# A minibinder for an HPr-rel-A system PqqD family peptide chaperone

The binder covers a largely hydrophobic β-sheet face on its target, an HPr-rel-A system PqqD family peptide chaperone from Burkholderiales, and reaches past the sheet's edge to the neighbouring helices. All structures and outcomes here are computed predictions, and binding has not been measured.

Target sequence: MSVALATGRFVFLRPDDVVCHVFSDGVVVYDEADGSVQALSPVAGEALLVCKSAGTIGVAELAARLELDQPSREELDSVSALLGQFESMGFLEHTAA

Starting binder: MSRSSRRRRGRYSDREIFELAIEIAEEILRLESGGPPSVFSIARLLVRVLKLLGARVTRVRFI

Modelled complex:
């Protein structure tokens, strides 16, 4: 993970259109704008909910909110990958720091 | 008055439809399995229930 990605910000797009329902083993997401339904793992679901609640967030901030204490390089890469995946799904937009 | 009162299907927001569909899917799966259903099974049934209730469903993904 490059330093630029570690300092980048992600903005949660259309928070009022993205409806989430939490279960013990994951999160179901319905996007009212395009009719998409996603089933997310517990970690991915928590990450999306944190992003939605924060409005704007970076990799280090998300890792901290997921309670990753002194996250490893692999953990930071995983968090960064989640943010990139959420961007590719249309939930987030990356902005340069 | 004529926009909303004449269109019964427009009474529920998509959020309300989603919440109702979740409840229906959970209940059906609980009756079938006797225990709490997985999020995967709920999402699969939810899509069918959403369509039945008139909500648009264009994509389903599992992450």
């Amino acid at each position: 993970m490059s330093v630029a990605l570690a300092t980048g910000r992600f903005v949660f797009l259309r928070p009022d259109d993205v409806v989430c329902h939490v279960f013990s083993d994951g999160v179901v997401v319905y996007d009212e704008a395009d009719g998409s339904v996603q089933a997310l793992s517990p970690v991915a679901g928590e990450a999306l909910l944190v992003c939605k609640s924060a409005g704007t967030i970076g990799v280090a901030e998300l890792a901290a909110r997921l309670e990753l204490d002194q996250p490893s390089r692999e953990e930071l890469d995983s968090v960064s990958a989640l943010l990139g995946q959420f961007e590719s799904m249309g939930f987030l937009e990356h902005t340069a720091a | 008055m004529s926009r909303s009162s004449r269109r019964r299907r427009g009474r529920y927001s998509d959020r309300e439809i989603f919440e109702l569909a979740i409840e229906i899917a959970e209940e059906i799966l609980r009756l079938e399995s006797g225990g709490p259903p997985s999020v995967f099974s709920i999402a699969r049934l939810l899509v069918r229930v959403l369509k039945l209730l008139g909500a648009r469903v264009t994509r389903v993904r599992f992450i």

The binder's first helix lays F18 and I22 across target V19, H21, F23, V28 and Y30. Its second helix adds contacts from V39, I42, V47 and L50. A loop then leads into a terminal strand, which pairs with the target backbone at V37, A39 and S41.

Each variant is built on and compared with the baseline, the best design so far. Residues belong to the binder unless marked as the target's.

## 1. R15N and V57I

With R15N and V57I, predicted binding is weaker. In the first helix, R15 lies against target V19 and hydrogen-bonds to target D16 and E32, while loop residue V57 only grazes target G35 and V37. Asparagine may lack the reach of arginine, but the variant cannot be placed reliably on the target, so neither substitution can be blamed. The starting design remains the baseline.

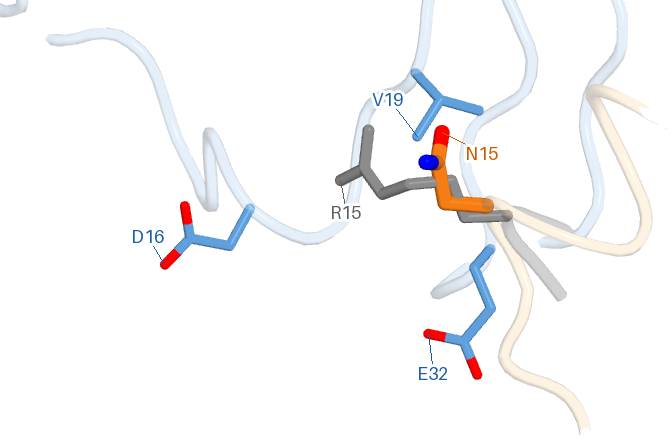
R15N beside target D16, V19 and E32, with the old side chain gray, the new one orange and target residues blue. Here and below, any dashes link polar atoms that lie close in one sampled model; the text counts only contacts that most of the models share.

## 2. V60L

V60L gives a large predicted gain. Valine at this strand position hardly reaches target V37, whereas the longer leucine packs against it, probably filling out the hydrophobic contact beside the paired strands.

The helices adjust too: F18 meets target C20, E19 hydrogen-bonds to target H21, and V39 meets target F23, while R15 loses its hydrogen bonds to target D16 and E32. V60L is carried forward.

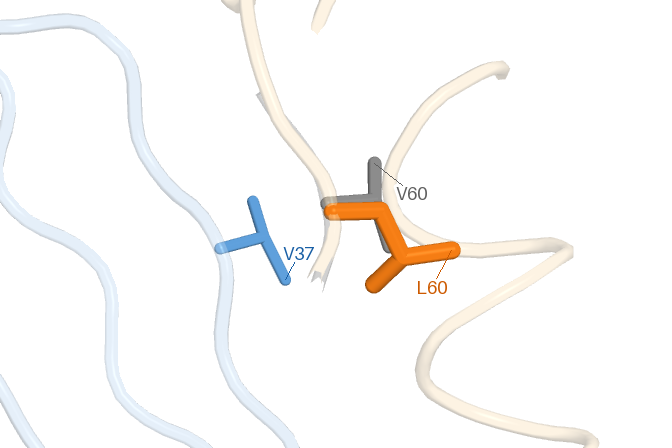
V60L beside target V37.

## 3. L45E and I63L

When L45E and I63L are combined, the modelled interface improves. Position 45, in the second helix, has no lasting target contact in either form. At the strand's end, L63 gives up target M89 and a backbone hydrogen bond to target S41, keeps target A39 and L40, and gains target A44, Q85 and F86. T58 also settles against target G35.

Leucine branches farther from the backbone than isoleucine and may fit this patch better, though its effect is not isolated. Both substitutions enter the baseline.

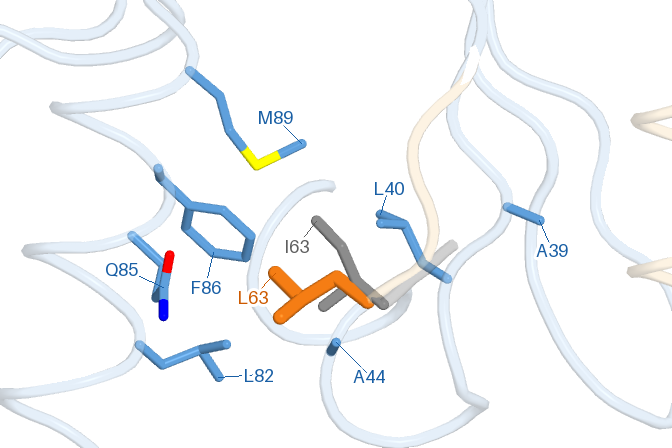
I63L among target L40, A44, Q85, F86 and M89.

## 4. D14N and E19M

D14N with E19M leaves predicted binding about the same. In the first helix, N14 replaces a close approach of like charges with a hydrogen bond to target E32. M19 still touches target H21 but loses the hydrogen bond to it, and I22 loses contact with that histidine. The effects may cancel, or each may be small. Neither substitution is kept.

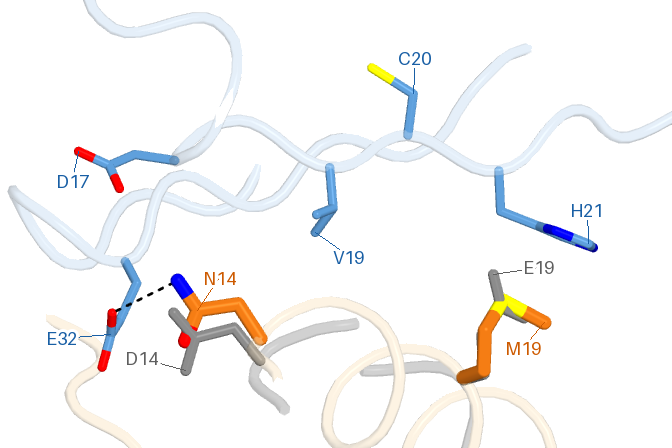
D14N and E19M near target V19, H21 and E32.

## 5. A43G and R61T

The variant carrying A43G and R61T is level with the baseline by the score. Position 43, in the second helix, only skims the sheet before and after. T61 preserves the backbone hydrogen bonds to target V37 and A39 and the contact with target M89, which suggests that the pairing does not need arginine. The baseline stands.

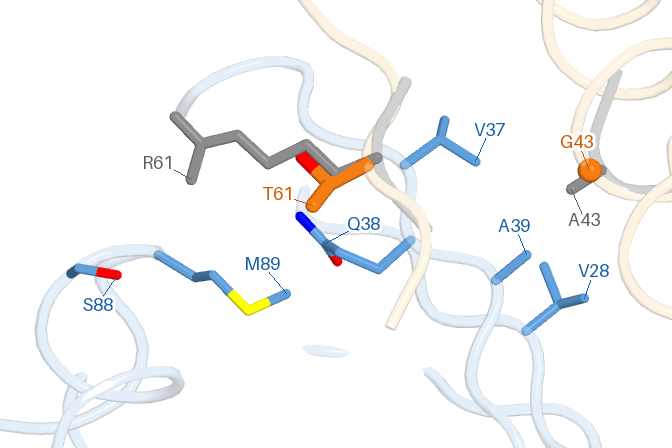
R61T and A43G with target V28, V37, A39 and M89.

## 6. R15M and L63K

R15M and L63K together bring a predicted loss. M15 keeps target V19 but cannot make arginine's hydrogen bond to the backbone of target C20. K63 stays paired with the target strand and touches target L40 and M89, but leaves target A44, Q85 and F86. R59 also loses a salt bridge to target D34.

A charged tip plausibly suits the mostly nonpolar patch less well than leucine, although either substitution could be responsible. Both are dropped.

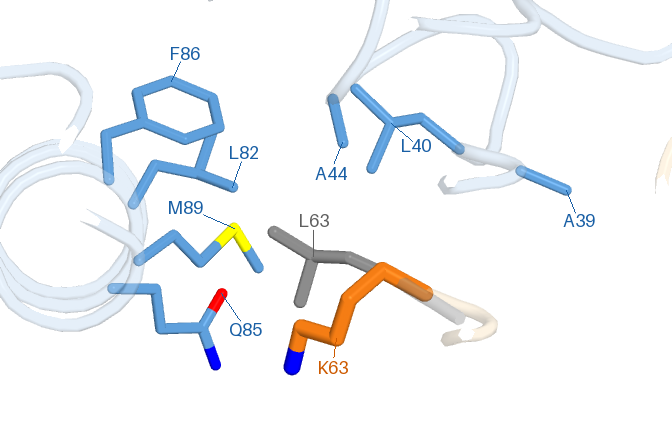
L63K among target L40, A44, Q85, F86 and M89.

## 7. E19R

With E19R, the modelled interface deteriorates. Glutamate touches and hydrogen-bonds to target H21, whereas arginine finds no stable partner. Losing that contact may matter, as may adding a positive charge one helical turn from R15. The milder result with methionine, which stays against the histidine, fits either reading. The baseline keeps E19.

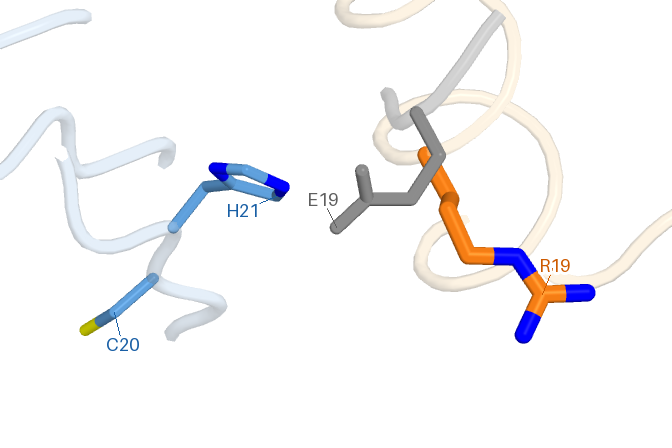
E19R near target C20 and H21.

## 8. V57H

V57H makes predicted binding much weaker. Neither side chain has much contact with the target, but the loop neighbours change: R56 loses its hydrogen bond to the backbone of target A33 and its contact with target D34, and T58 loses its hydrogen bond to the backbone of target D34.

The larger, more polar histidine probably disturbs a loop shape that β-branched valine supports. New contacts elsewhere, including L46 with target V37, do not compensate, and V57 stays.

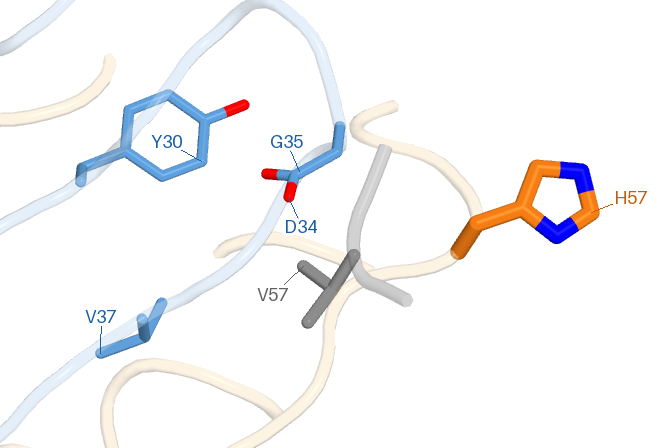
V57H with target Y30, D34, G35 and V37.

## 9. R59S and R61Y

R59S plus R61Y yields neither a predicted gain nor a loss. Position 59 gives up its salt bridge to target D34 and its contact with target S36, and position 61 leaves target M89. Their backbone hydrogen bonds to target V37 and A39 survive and appear to matter more than these side chains. The pair is not adopted.

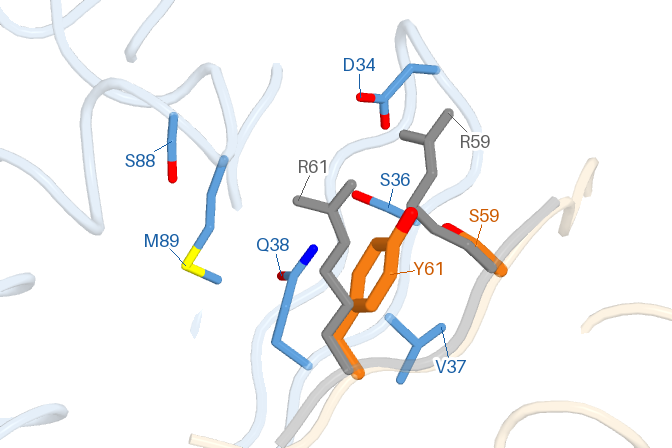
R61Y and R59S along target D34, S36, V37, Q38 and M89.

## 10. R6K and A55E

After R6K and A55E, predicted binding is essentially unchanged. Position 6 has no steady partner on the target, and loop position 55 merely brushes target Y30 as either residue. Both seem too peripheral to matter much, and the baseline is retained.

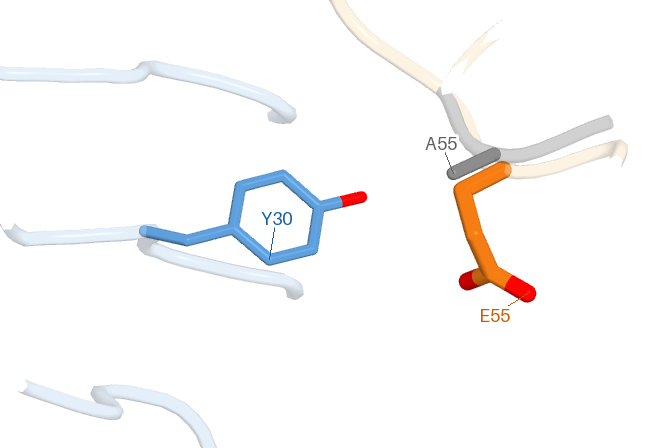
A55E beside target Y30.

## 11. S4R

S4R ties with the baseline by the score. Neither serine nor arginine engages the target from this N-terminal loop, so the added charge has no evident partner. The substitution is not kept.

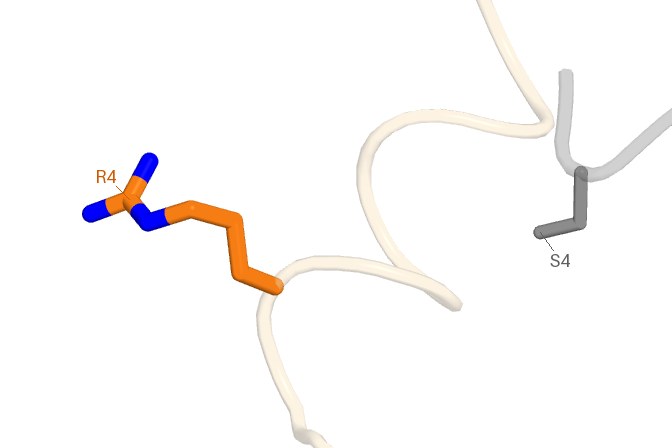
S4R, with the old binder laid onto the new pose and no target residue close enough to draw.

## 12. E23P

The E23P variant is superior by the score. Position 23, in the first helix, makes no sustained target contact before or after. Earlier in that helix, however, D14 moves from the like-charged target E32 to target Y30, R15 regains its hydrogen bonds to target D16 and E32, and F18 leaves target C20.

Proline lacks a backbone amide hydrogen and often bends helices, so it may reseat this one indirectly. E23P joins the baseline.

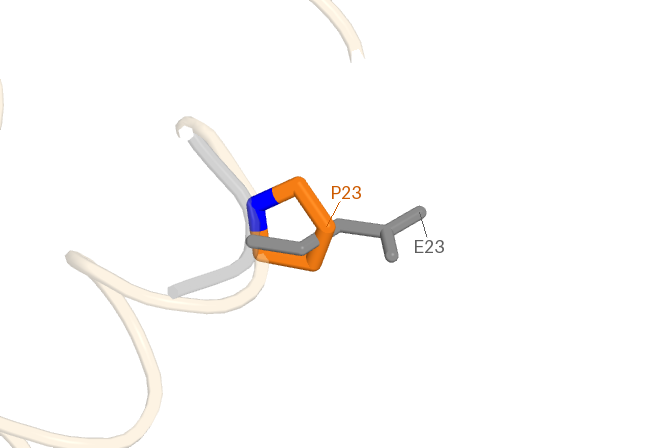
E23P, with no target residue close enough to draw.

## 13. I22L

I22L makes no appreciable difference to predicted binding. Both isomers reach from the first helix to target H21 and F23, suggesting that these rings accept either branching pattern. The baseline keeps I22.

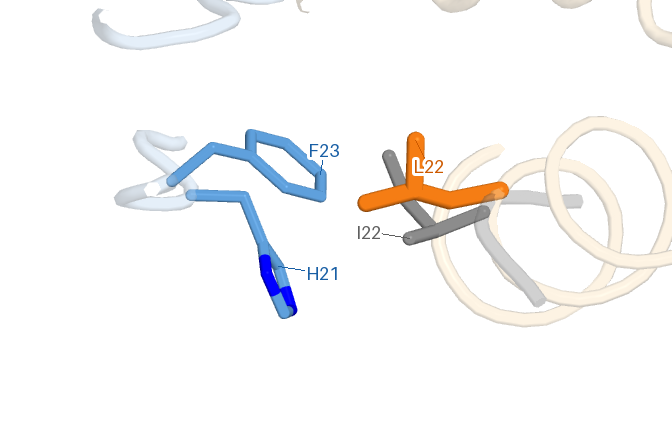
I22L against target H21 and F23.

## 14. E19F and L50M

With E19F and L50M, predicted binding is stronger. In the current baseline E19 only grazes target V19 and H21, while phenylalanine rests against target V19. M50, in the second helix, lies on target Y30 as leucine does, and R56 gains a hydrogen bond to the backbone of target D34.

Extra nonpolar contact at 19 and a more flexible side chain at 50 could each contribute. Both are carried forward.

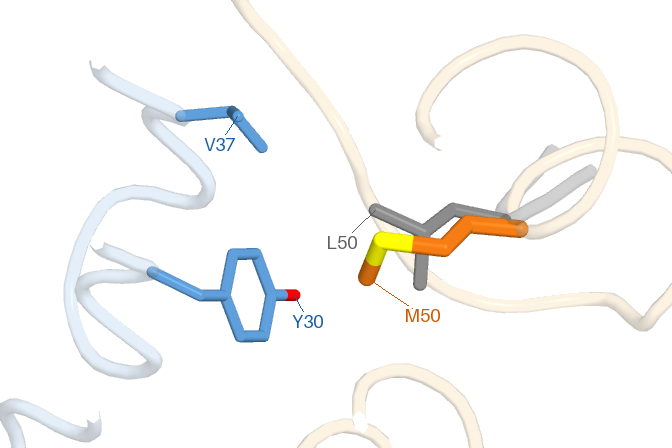
L50M with target Y30 and V37.

## 15. V39R and F62V

The combination of V39R and F62V is inferior by the score. In the second helix, R39 forms a salt bridge with target D25 and reaches target A39, L40 and S41, but abandons target F23 and G26. Strand position 62 still touches target A39, while F40 loses that contact, R61 loses target M89 and L63 loses target A44.

The salt bridge apparently fails to repay the lost packing, though the two substitutions cannot be separated. Neither is retained.

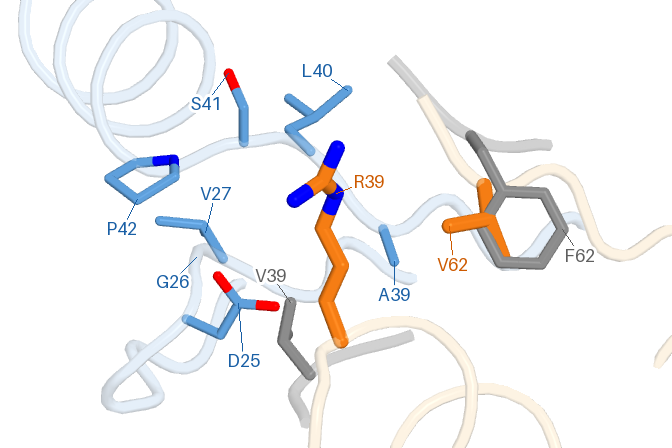
V39R and F62V with target D25, G26, A39, L40 and S41.

## 16. D14S and F18I

D14S and F18I produce a large predicted loss. The F18 ring spans target V19, C20, H21, V28 and Y30, of which isoleucine reaches only the tyrosine. S14 keeps target Y30 but loses target E32. Reduced coverage of the sheet at position 18 is the likelier cause, although it is not tested alone. The baseline is unchanged.

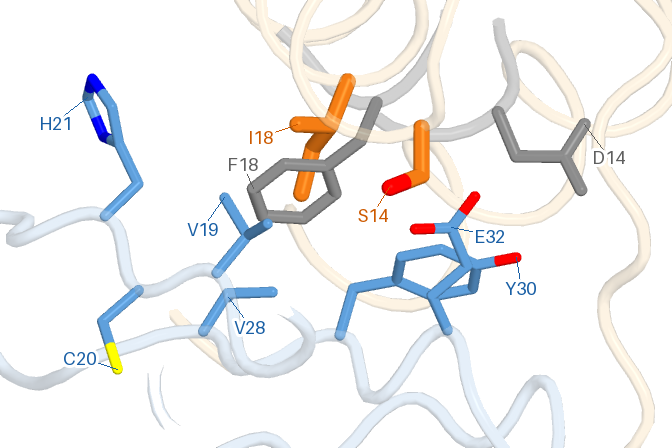
F18I and D14S over target V19, C20, H21, V28, Y30 and E32.

## 17. F18W and M50L

With F18W and M50L, the modelled interface deteriorates sharply. W18 holds target V19, V28 and Y30 but loses target C20 and H21, and neighbouring F19 comes off target V19. L50 still lies on target Y30, while R56 loses its hydrogen bond to target D34.

Tryptophan may be too bulky to sit as phenylalanine does, and undoing the methionine may add to the cost. Both substitutions are dropped.

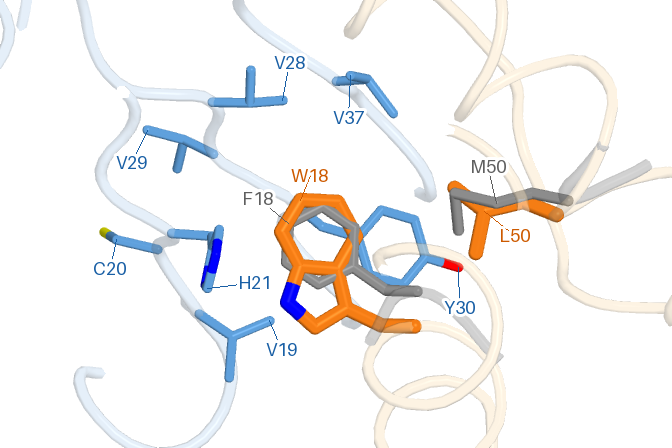
F18W and M50L with target V19, C20, H21, V28 and Y30.

## 18. F40N

Predicted binding holds steady with F40N. Phenylalanine in the second helix rests on target A39, which asparagine scarcely reaches, so this contact seems to contribute little. The baseline keeps F40.

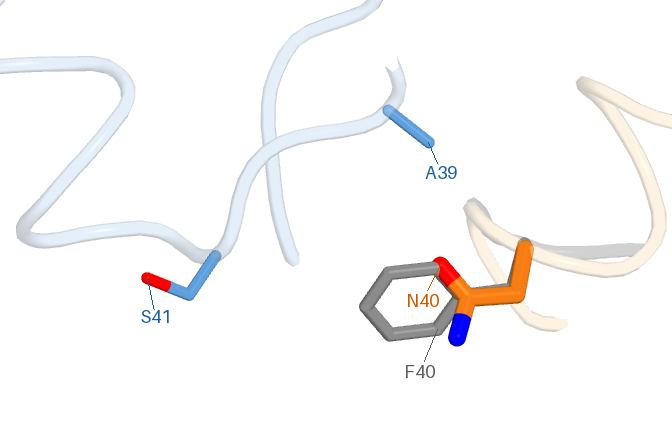
F40N near target A39 and S41.

## The final design

The best design overall is variant 14, which carries E19F, E23P, L45E, L50M, V60L and I63L. Its predicted binding is much stronger than that of the starting design, and its interface is modelled with confidence.

Final binder: MSRSSRRRRGRYSDREIFFLAIPIAEEILRLESGGPPSVFSIARELVRVMKLLGARVTRLRFL

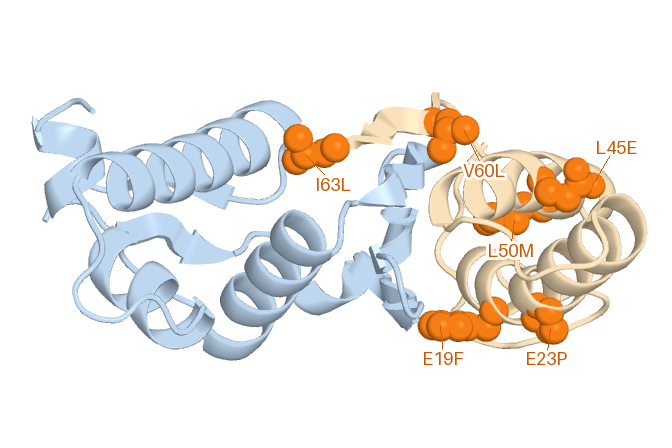
The whole final complex, with the target pale blue, the binder pale orange and side chains that differ from the start as orange spheres.

## What this target wants from a binder

The predictions favor a strand that pairs with the backbone of target V37, A39 and S41 and carries well-fitted hydrophobic side chains. Leucine at 60, against target V37, has the clearest support. Leucine at 63, reaching target L40, A44 and F86, is supported by variants with paired substitutions. Positions 59 and 61 tolerate other side chains while their backbone hydrogen bonds persist.

On the sheet face, the predictions favor phenylalanine at 18, a branched aliphatic residue at 22 and valine at 39, along with F19 and M50 as a pair. Shape also appears to count: valine at 57 seems to support the loop's hydrogen bonds to target A33 and D34, and proline at 23 helps this scaffold without steady target contact.

The predictions disfavor histidine at 57, arginine at 19, and the variants that replace F18 or put a positive charge at 39 or 63. In these models, making or breaking a salt bridge appears to matter less than preserving nonpolar packing and hydrogen bonds to the target backbone.